The target is a DNA-binding domain-containing protein from Moabitevirus, possibly just one domain of it.

Target sequence: MNSFAGKLAIEGSFLADELELSVREQDHHFEEYRRHNADVNVLAKRQREIMHLHGIAECLDRGVLAEEIAYYLDAPVSEIEEKIEKIKSFK

Starting nanobody, numbered sequentially along the chain: QVQLQESGGGLVQPGGSLRLSCAASGFTFSENAMGWFRQAPGKEREFVAASASSDGSTNYADSVKGRFTISTDNAKNTVYLQMNSLNSGDTAVYYCAAALNVYTPGGWRIVPGYWGQGTQVTVSS

The predicted pose of the binder on its target:
Amino acid sequence: MNSFAGKLAIEGSFLADELELSVREQDHHFEEYRRHNADVNVLAKRQREIMHLHGIAECLDRGVLAEEIAYYLDAPVSEIEEKIEKIKSFK
Amino acid sequence: QVQLQESGGGLVQPGGSLRLSCAASGFTFSENAMGWFRQAPGKEREFVAASASSDGSTNYADSVKGRFTISTDNAKNTVYLQMNSLNSGDTAVYYCAAALNVYTPGGWRIVPGYWGQGTQVTVSS
Repeated sequence: MNSFAGKLAIEGSFLADELELSVREQDHHFEEYRRHNADVNVLAKRQREIMHLHGIAECLDRGVLAEEIAYYLDAPVSEIEEKIEKIKSFK
Repeated sequence: QVQLQESGGGLVQPGGSLRLSCAASGFTFSENAMGWFRQAPGKEREFVAASASSDGSTNYADSVKGRFTISTDNAKNTVYLQMNSLNSGDTAVYYCAAALNVYTPGGWRIVPGYWGQGTQVTVSS
């Protein structure tokens, strides 16, 4: 079956899992900012924080210890541990 | 399995040059930052140079700026460190690392996740 509708259904089902996860997170962030704040500076600051936490999360996924992360980021271990707990709360 | 293998170390006179190579297997350079660290006897391992594969940006320790150049060859999955104007302070075991580039408010930082076995560089005077 090579109909246009059949190809869309196959592509839709395969992409749906990835797009649904991305759309849900994007929609949530967009609605939150629309309701509370449209300040570009606030959005940019939040994006940088998320990028920072994502980098730490990738380090954790590779088995890098909190003490090592703190050393290479030139930050107190306690600060890194707080961020790790924050990452865990995101799920 | 990720493996990093350094080569090109050796004995060199002060003022001389060496080129280190680090061949990687088990992963693709395009998704990692590559870096060089070194450790002299009795000292802690220190950062030397790094190159981010995403945009080719480089960063150097102050002690090697202007003398060392990091480069990559993605087709060969290899990173190089060209070391010029060597002095006795450069004597160390040099380690290749595959690293994550982590954003901080003070700038991008390199956090190594995989290490090579090291290659000895000795600058004799």

All structures here are modeled, and every effect on binding is a prediction rather than a measurement.

## Mutant 1

Flag on A98Y+Y103A+R109V: a large predicted affinity loss. In the starting design, our first reference, CDR3 residue Y103 lies against the target's R48, M51 and H52, while R109 hydrogen-bonds to the backbone of target Y72 and rests on L73. A98 only grazes target R62. The mutant cannot be placed reliably on the target. Stripping two long contact side chains is a plausible cause, but crowding from Y98 could also contribute.

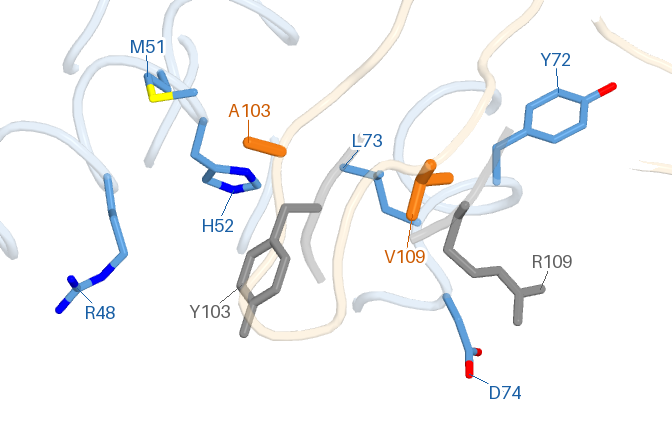
Y103A and R109V near target R48, M51, H52, Y72 and L73, with old side chains in gray, new ones in orange and target residues in blue. Each close-up shows one of several predicted models, with close polar atoms joined by dashes; the description keeps to bonds found in a majority of the models.

## Mutant 2

Binding-wise, S57R+P112E+G113L is predicted to be badly impaired. S57, in CDR2, has no consistent target contact. In CDR3, P112 sits against target Y72 and G113 brushes target V64. The mutant has no dependable binding mode. Losing proline's rigid ring and adding bulk at the neighboring glycine could both disturb the loop, though the changes can't be separated here.

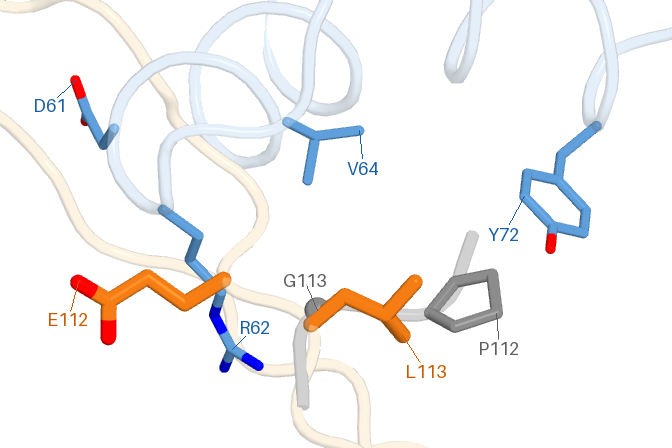
P112E and G113L laid onto the reference pose, near target R62, V64 and Y72.

## Mutant 3

Model output for L100V+P112E: much weaker binding to the target. L100, in CDR3, normally nestles against target E58, C59 and R62, and P112 against target Y72. The model finds no convincing arrangement for the mutant. P112E is shared with mutant 2, which makes it the main suspect: a charged carboxylate is a poor substitute for a nonpolar ring beside a tyrosine.

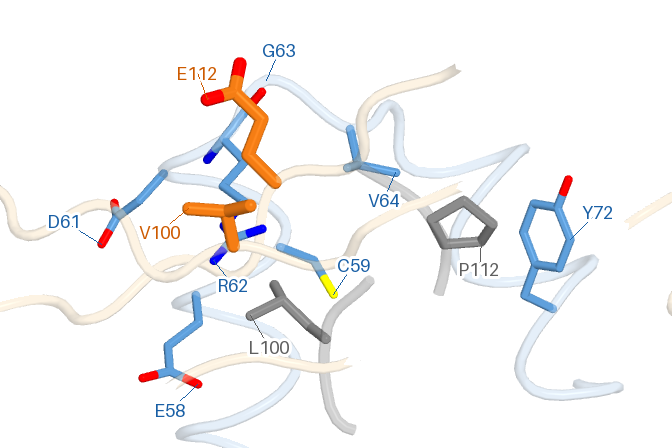
L100V and P112E laid onto the reference pose, near target E58, C59, R62 and Y72.

## Mutant 4

Of the two, the reference and P112V, the better predicted binder is the reference, by a wide margin. This change alone leaves the complex uncertain. Valine is nonpolar and close to proline in size, so hydrophobicity is apparently not enough beside target Y72. I infer that the proline matters for its ring shape, its restraint on the CDR3 backbone, or both.

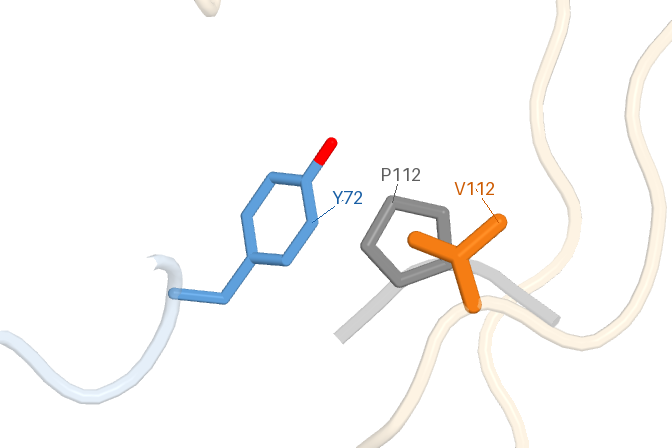
P112V laid onto the reference pose, beside target Y72.

## Mutant 5

Flag on L100Y+W108E+P112D: a steep drop in predicted affinity. This puts a larger ring where L100 meets target E58, C59 and R62. It also puts acids where CDR3's W108 covers target M51 and P112 meets target Y72. No trustworthy pose emerges. Each change has a possible cost, but since replacing P112 alone is already so damaging, we learn little about the other two.

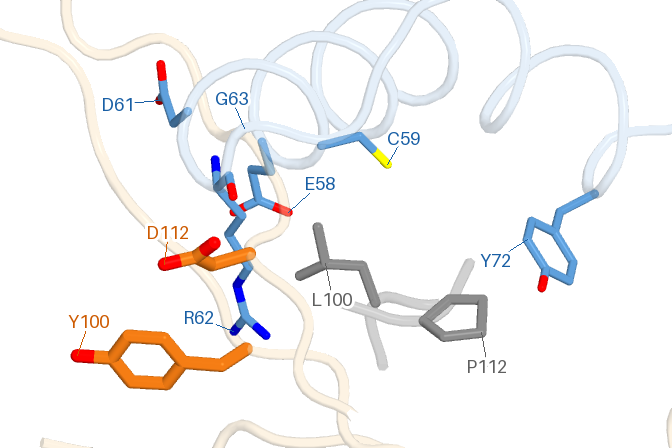
L100Y and P112D laid onto the reference pose, near target E58, C59, R62 and Y72.

## Mutant 6

Binding-wise, V102N is expected to be severely impaired. V102, in CDR3, fits against target G55 and L73, and with asparagine there the model cannot settle on a complex. Glycine has no side chain, so it leaves room on a helix surface for a small hydrophobic group. A polar amide would probably give up water in that spot without gaining good hydrogen bonds in return.

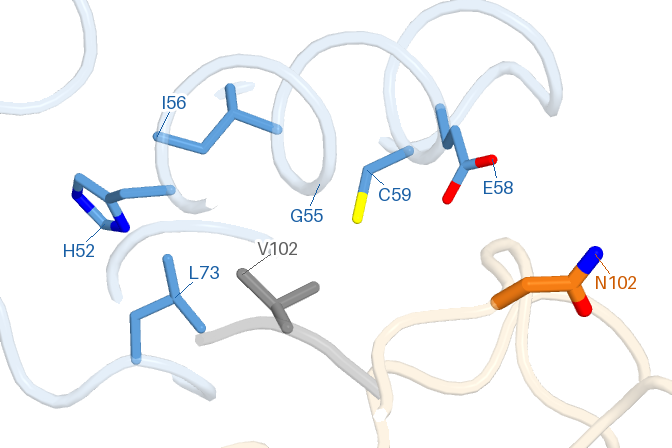
V102N laid onto the reference pose, near target G55, I56, C59 and L73.

## Mutant 7

Model output for A98Q+V102S+R109V: greatly impaired binding. A98 has only a faint contact with target R62 to lose. Serine, however, takes away the hydrophobic bulk that V102 offers target G55 and L73, and valine cannot make R109's side-chain hydrogen bond to the target's Y72 backbone. The mutant's placement is unreliable. That fits a need for a nonpolar residue at 102, without isolating it.

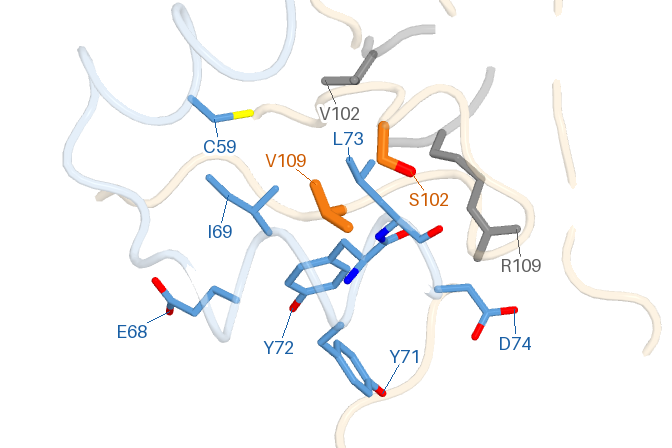
V102S and R109V laid onto the reference pose, near target C59, Y72 and L73.

## Mutant 8

Between the reference and L100V+T104S+W108Y, the better predicted binder is the mutant, by a long way. V100 keeps leucine's contacts with target E58, C59 and R62 and adds G55, so the shorter, branched side chain may seat more snugly on that helix.

Elsewhere the interface gets lighter. CDR3's T104 rests on target H52 and L73, which S104 only skims, and Y108 has much less contact with target M51 than tryptophan did. Binder Y103 also stops leaning on target H52. These contacts don't fully explain so large a gain, and no one change can take the credit. L100V is evidently acceptable in this company, which strengthens the case against P112E in mutant 3. All three changes carry into the new reference.

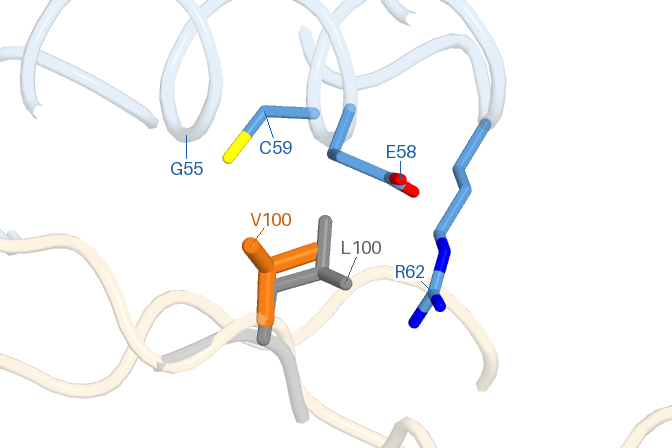
L100V with target G55, E58, C59 and R62.

## Mutant 9

Flag on G113S: a predicted affinity gain. G113 makes only glancing contact with target R62 and V64, whereas serine sits against R62 and hydrogen-bonds to it. A small hydroxyl side chain can accept a hydrogen bond from arginine while demanding little room, which likely explains the gain. This is the only change, so the credit is clear, and S113 joins the reference.

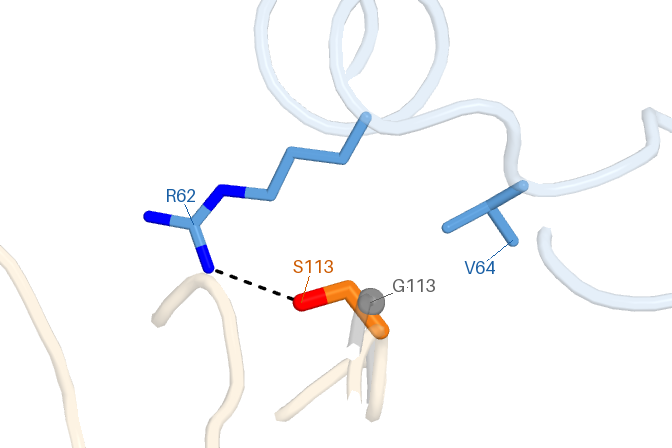
G113S with target R62 and V64.

## Mutant 10

Binding-wise, Y108T is predicted to be far worse. Y108 only grazes target M51, yet threonine leaves the model without a credible complex. That light contact doesn't account for the size of the loss. Since both tryptophan and tyrosine are tolerated here, a large aromatic ring may help support the CDR3 loop as well as reach the methionine.

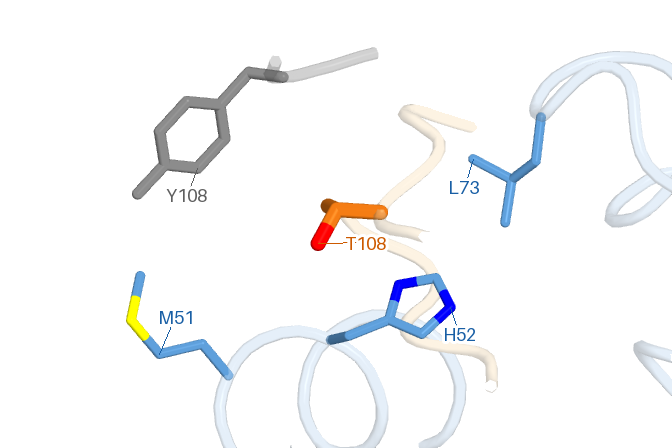
Y108T laid onto the reference pose, near target M51, H52 and L73.

## Mutant 11

Model output for Y108W+Y114K: improved binding to the target. Restoring tryptophan turns a marginal contact with target M51 into a solid one, as suits a broad ring against a flexible, sulfur-containing side chain. At the end of CDR3, Y114 lies against target R62, while K114 finds no lasting partner. The recovered M51 contact is the easier explanation, but neither change is tested alone. Both go into the reference.

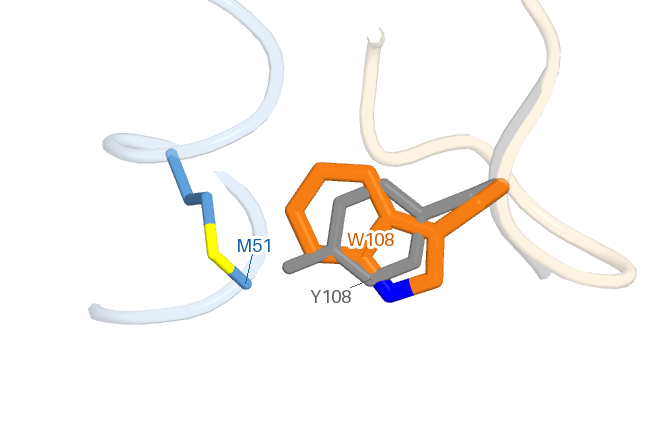
Y108W with target M51.

## Mutant 12

Of the reference and Y103R, the reference is predicted to bind far better. Y103 lies against target R48 and M51, and its backbone hydrogen-bonds to target H52. With arginine the binder shifts: R103 merely brushes target Y71 and Y72, and binder W108 comes away from M51. Trading an aromatic ring for a positive charge near target R48 plausibly unseats this end of the interface.

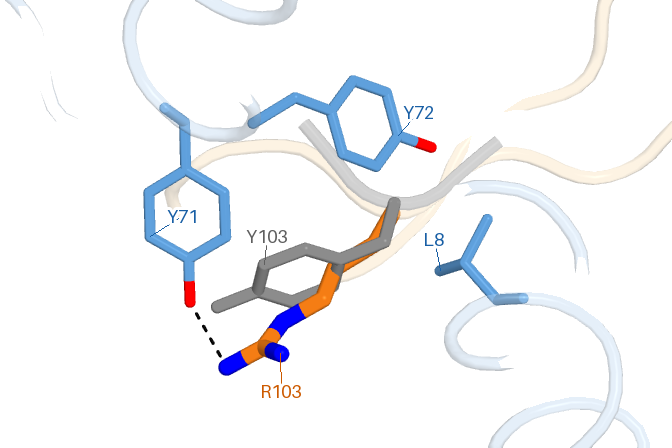
Y103R with the old binder laid onto the new pose, near target L8, Y71 and Y72.

## Mutant 13

Flag on Y103L+R109L: a major loss of predicted affinity. Leucine keeps position 103 hydrophobic but lacks the flat ring that spans target R48 and M51. At 109 it might still meet target L73, but its side chain cannot hydrogen-bond to the Y72 backbone. The model gives no reliable complex, and either change could be responsible.

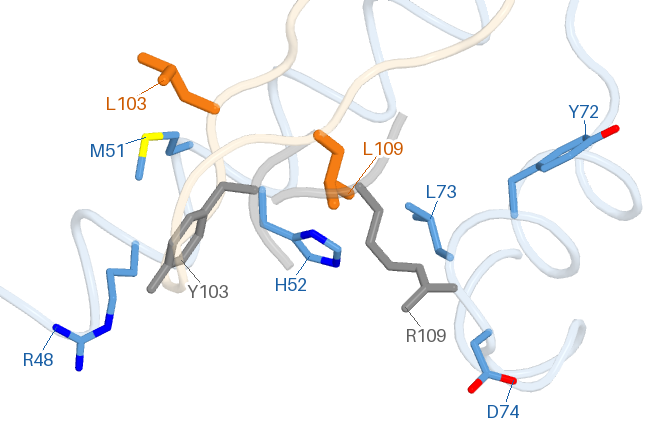
Y103L and R109L laid onto the reference pose, near target R48, M51, H52, Y72 and L73.

## Mutant 14

Binding-wise, A52V is predicted to be essentially unchanged. This CDR2 position makes no consistent target contact as either alanine or valine. Binder V100 does lose touch with target G55, and binder V111 with target I69, but with no evident cost. The reference keeps A52.

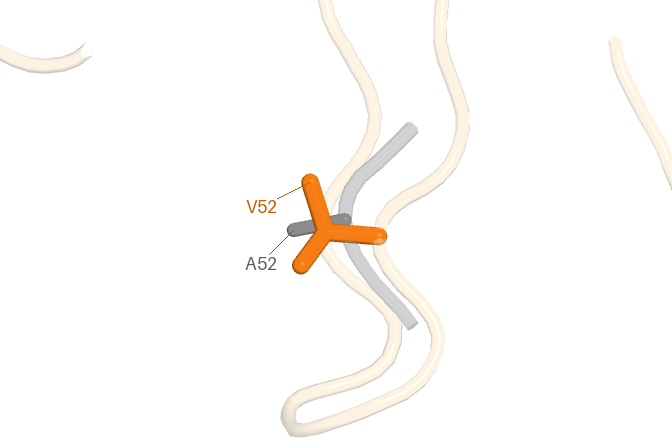
A52V, with no target residue close enough to be drawn.

## Mutant 15

Model output for Y103F+S113L: sharply impaired binding. Phenylalanine keeps the ring that faces target R48 and M51 and drops only the hydroxyl. Leucine removes S113's hydrogen bond to target R62 and adds bulk. The mutant cannot be positioned with any certainty. Leucine at 113 also appears in mutant 2, but never alone, so this doesn't establish that Y103 needs its hydroxyl.

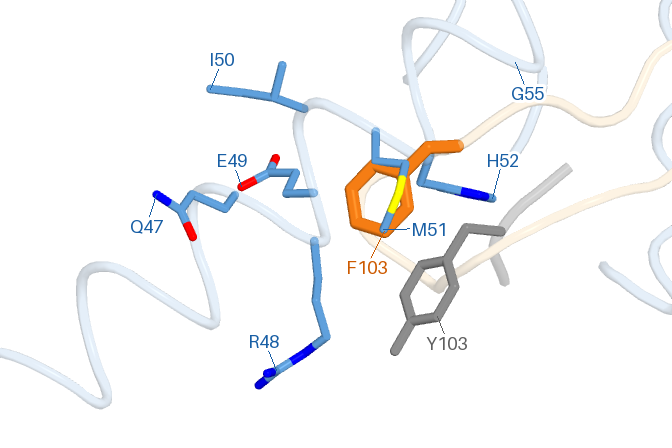
Y103F laid onto the reference pose, near target R48, M51 and H52.

## Mutant 16

Comparing the reference with A99I+S113G, the much stronger predicted binder is the reference. CDR3 position 99 only skims target R62 with either side chain. Glycine at 113 gives up the hydrogen bond to R62, leaving a faint contact with target V64. The binder shifts, its framework residue F37 leaves target Y72, and its V111 leaves target I69. Undoing G113S should cost something, but earlier references manage with glycine, so the bulkier I99 may share the blame.

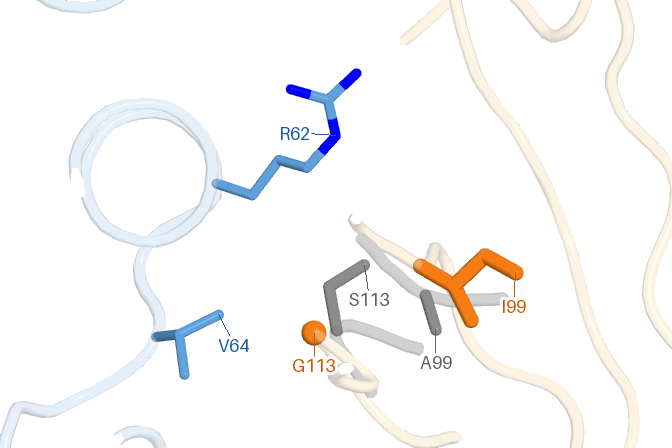
A99I and S113G with target R62 and V64.

## Mutant 17

Flag on E31Y+V111W: a heavy predicted affinity loss. E31, in CDR1, hydrogen-bonds to target R62 through its backbone, which tyrosine could in principle still do. V111, in CDR3, is tucked among target C59, I69, Y72 and L73. The mutant yields no dependable pose. I suspect tryptophan overfills that hydrophobic niche, although E31Y can't be cleared.

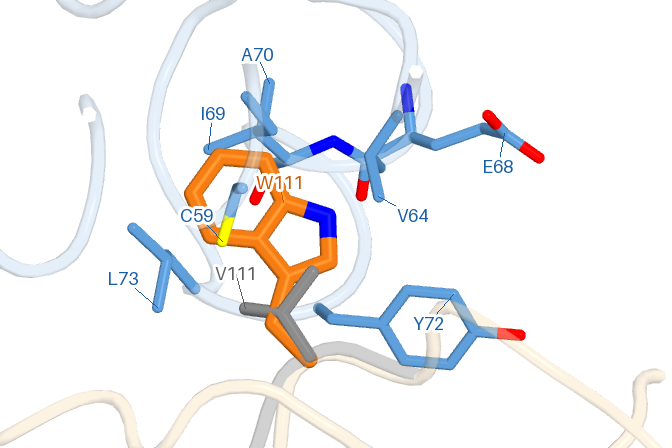
V111W laid onto the reference pose, near target C59, I69, Y72 and L73.

## What this target wants

The best design overall is mutant 11, which carries L100V+T104S+G113S+Y114K, with W108 back as it began. It is predicted to bind far better than the starting nanobody, and its interface is modeled with confidence.

Final sequence: QVQLQESGGGLVQPGGSLRLSCAASGFTFSENAMGWFRQAPGKEREFVAASASSDGSTNYADSVKGRFTISTDNAKNTVYLQMNSLNSGDTAVYYCAAAVNVYSPGGWRIVPSKWGQGTQVTVSS

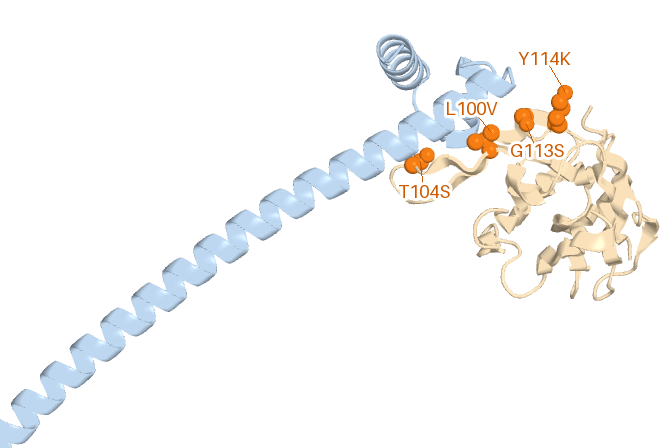
The whole final complex, with the target in pale blue, the binder in pale orange and side chains that differ from the start as orange spheres.

The predictions favor a CDR3 that presents compact nonpolar side chains to the target's helices. Binder V100 meets G55, E58, C59 and R62, V102 meets G55 and L73, and V111 fits among C59, I69, Y72 and L73. Proline is favored at 112, against target Y72. Around target M51 the preference is for aromatics: tyrosine at 103, which also covers R48 and bonds to H52 through its backbone, and tryptophan or tyrosine at 108.

Hydrogen bonds complete the modeled interface. Target R62 engages binder S113, N32 and the E31 backbone, with serine at 113 the one gain traced to a single change. Binder R109 bonds to the target's Y72 backbone and is worth keeping, though it is only ever replaced alongside other changes. From the framework, F37 rests on target Y72 and E44 hydrogen-bonds to target Y71.

The clearest things to avoid, going by the predictions, are replacing P112, a polar residue at 102, a positive charge at 103 and a small side chain at 108. Bulky residues at 111 or 113 also look unfavorable, though that evidence comes only from combined changes.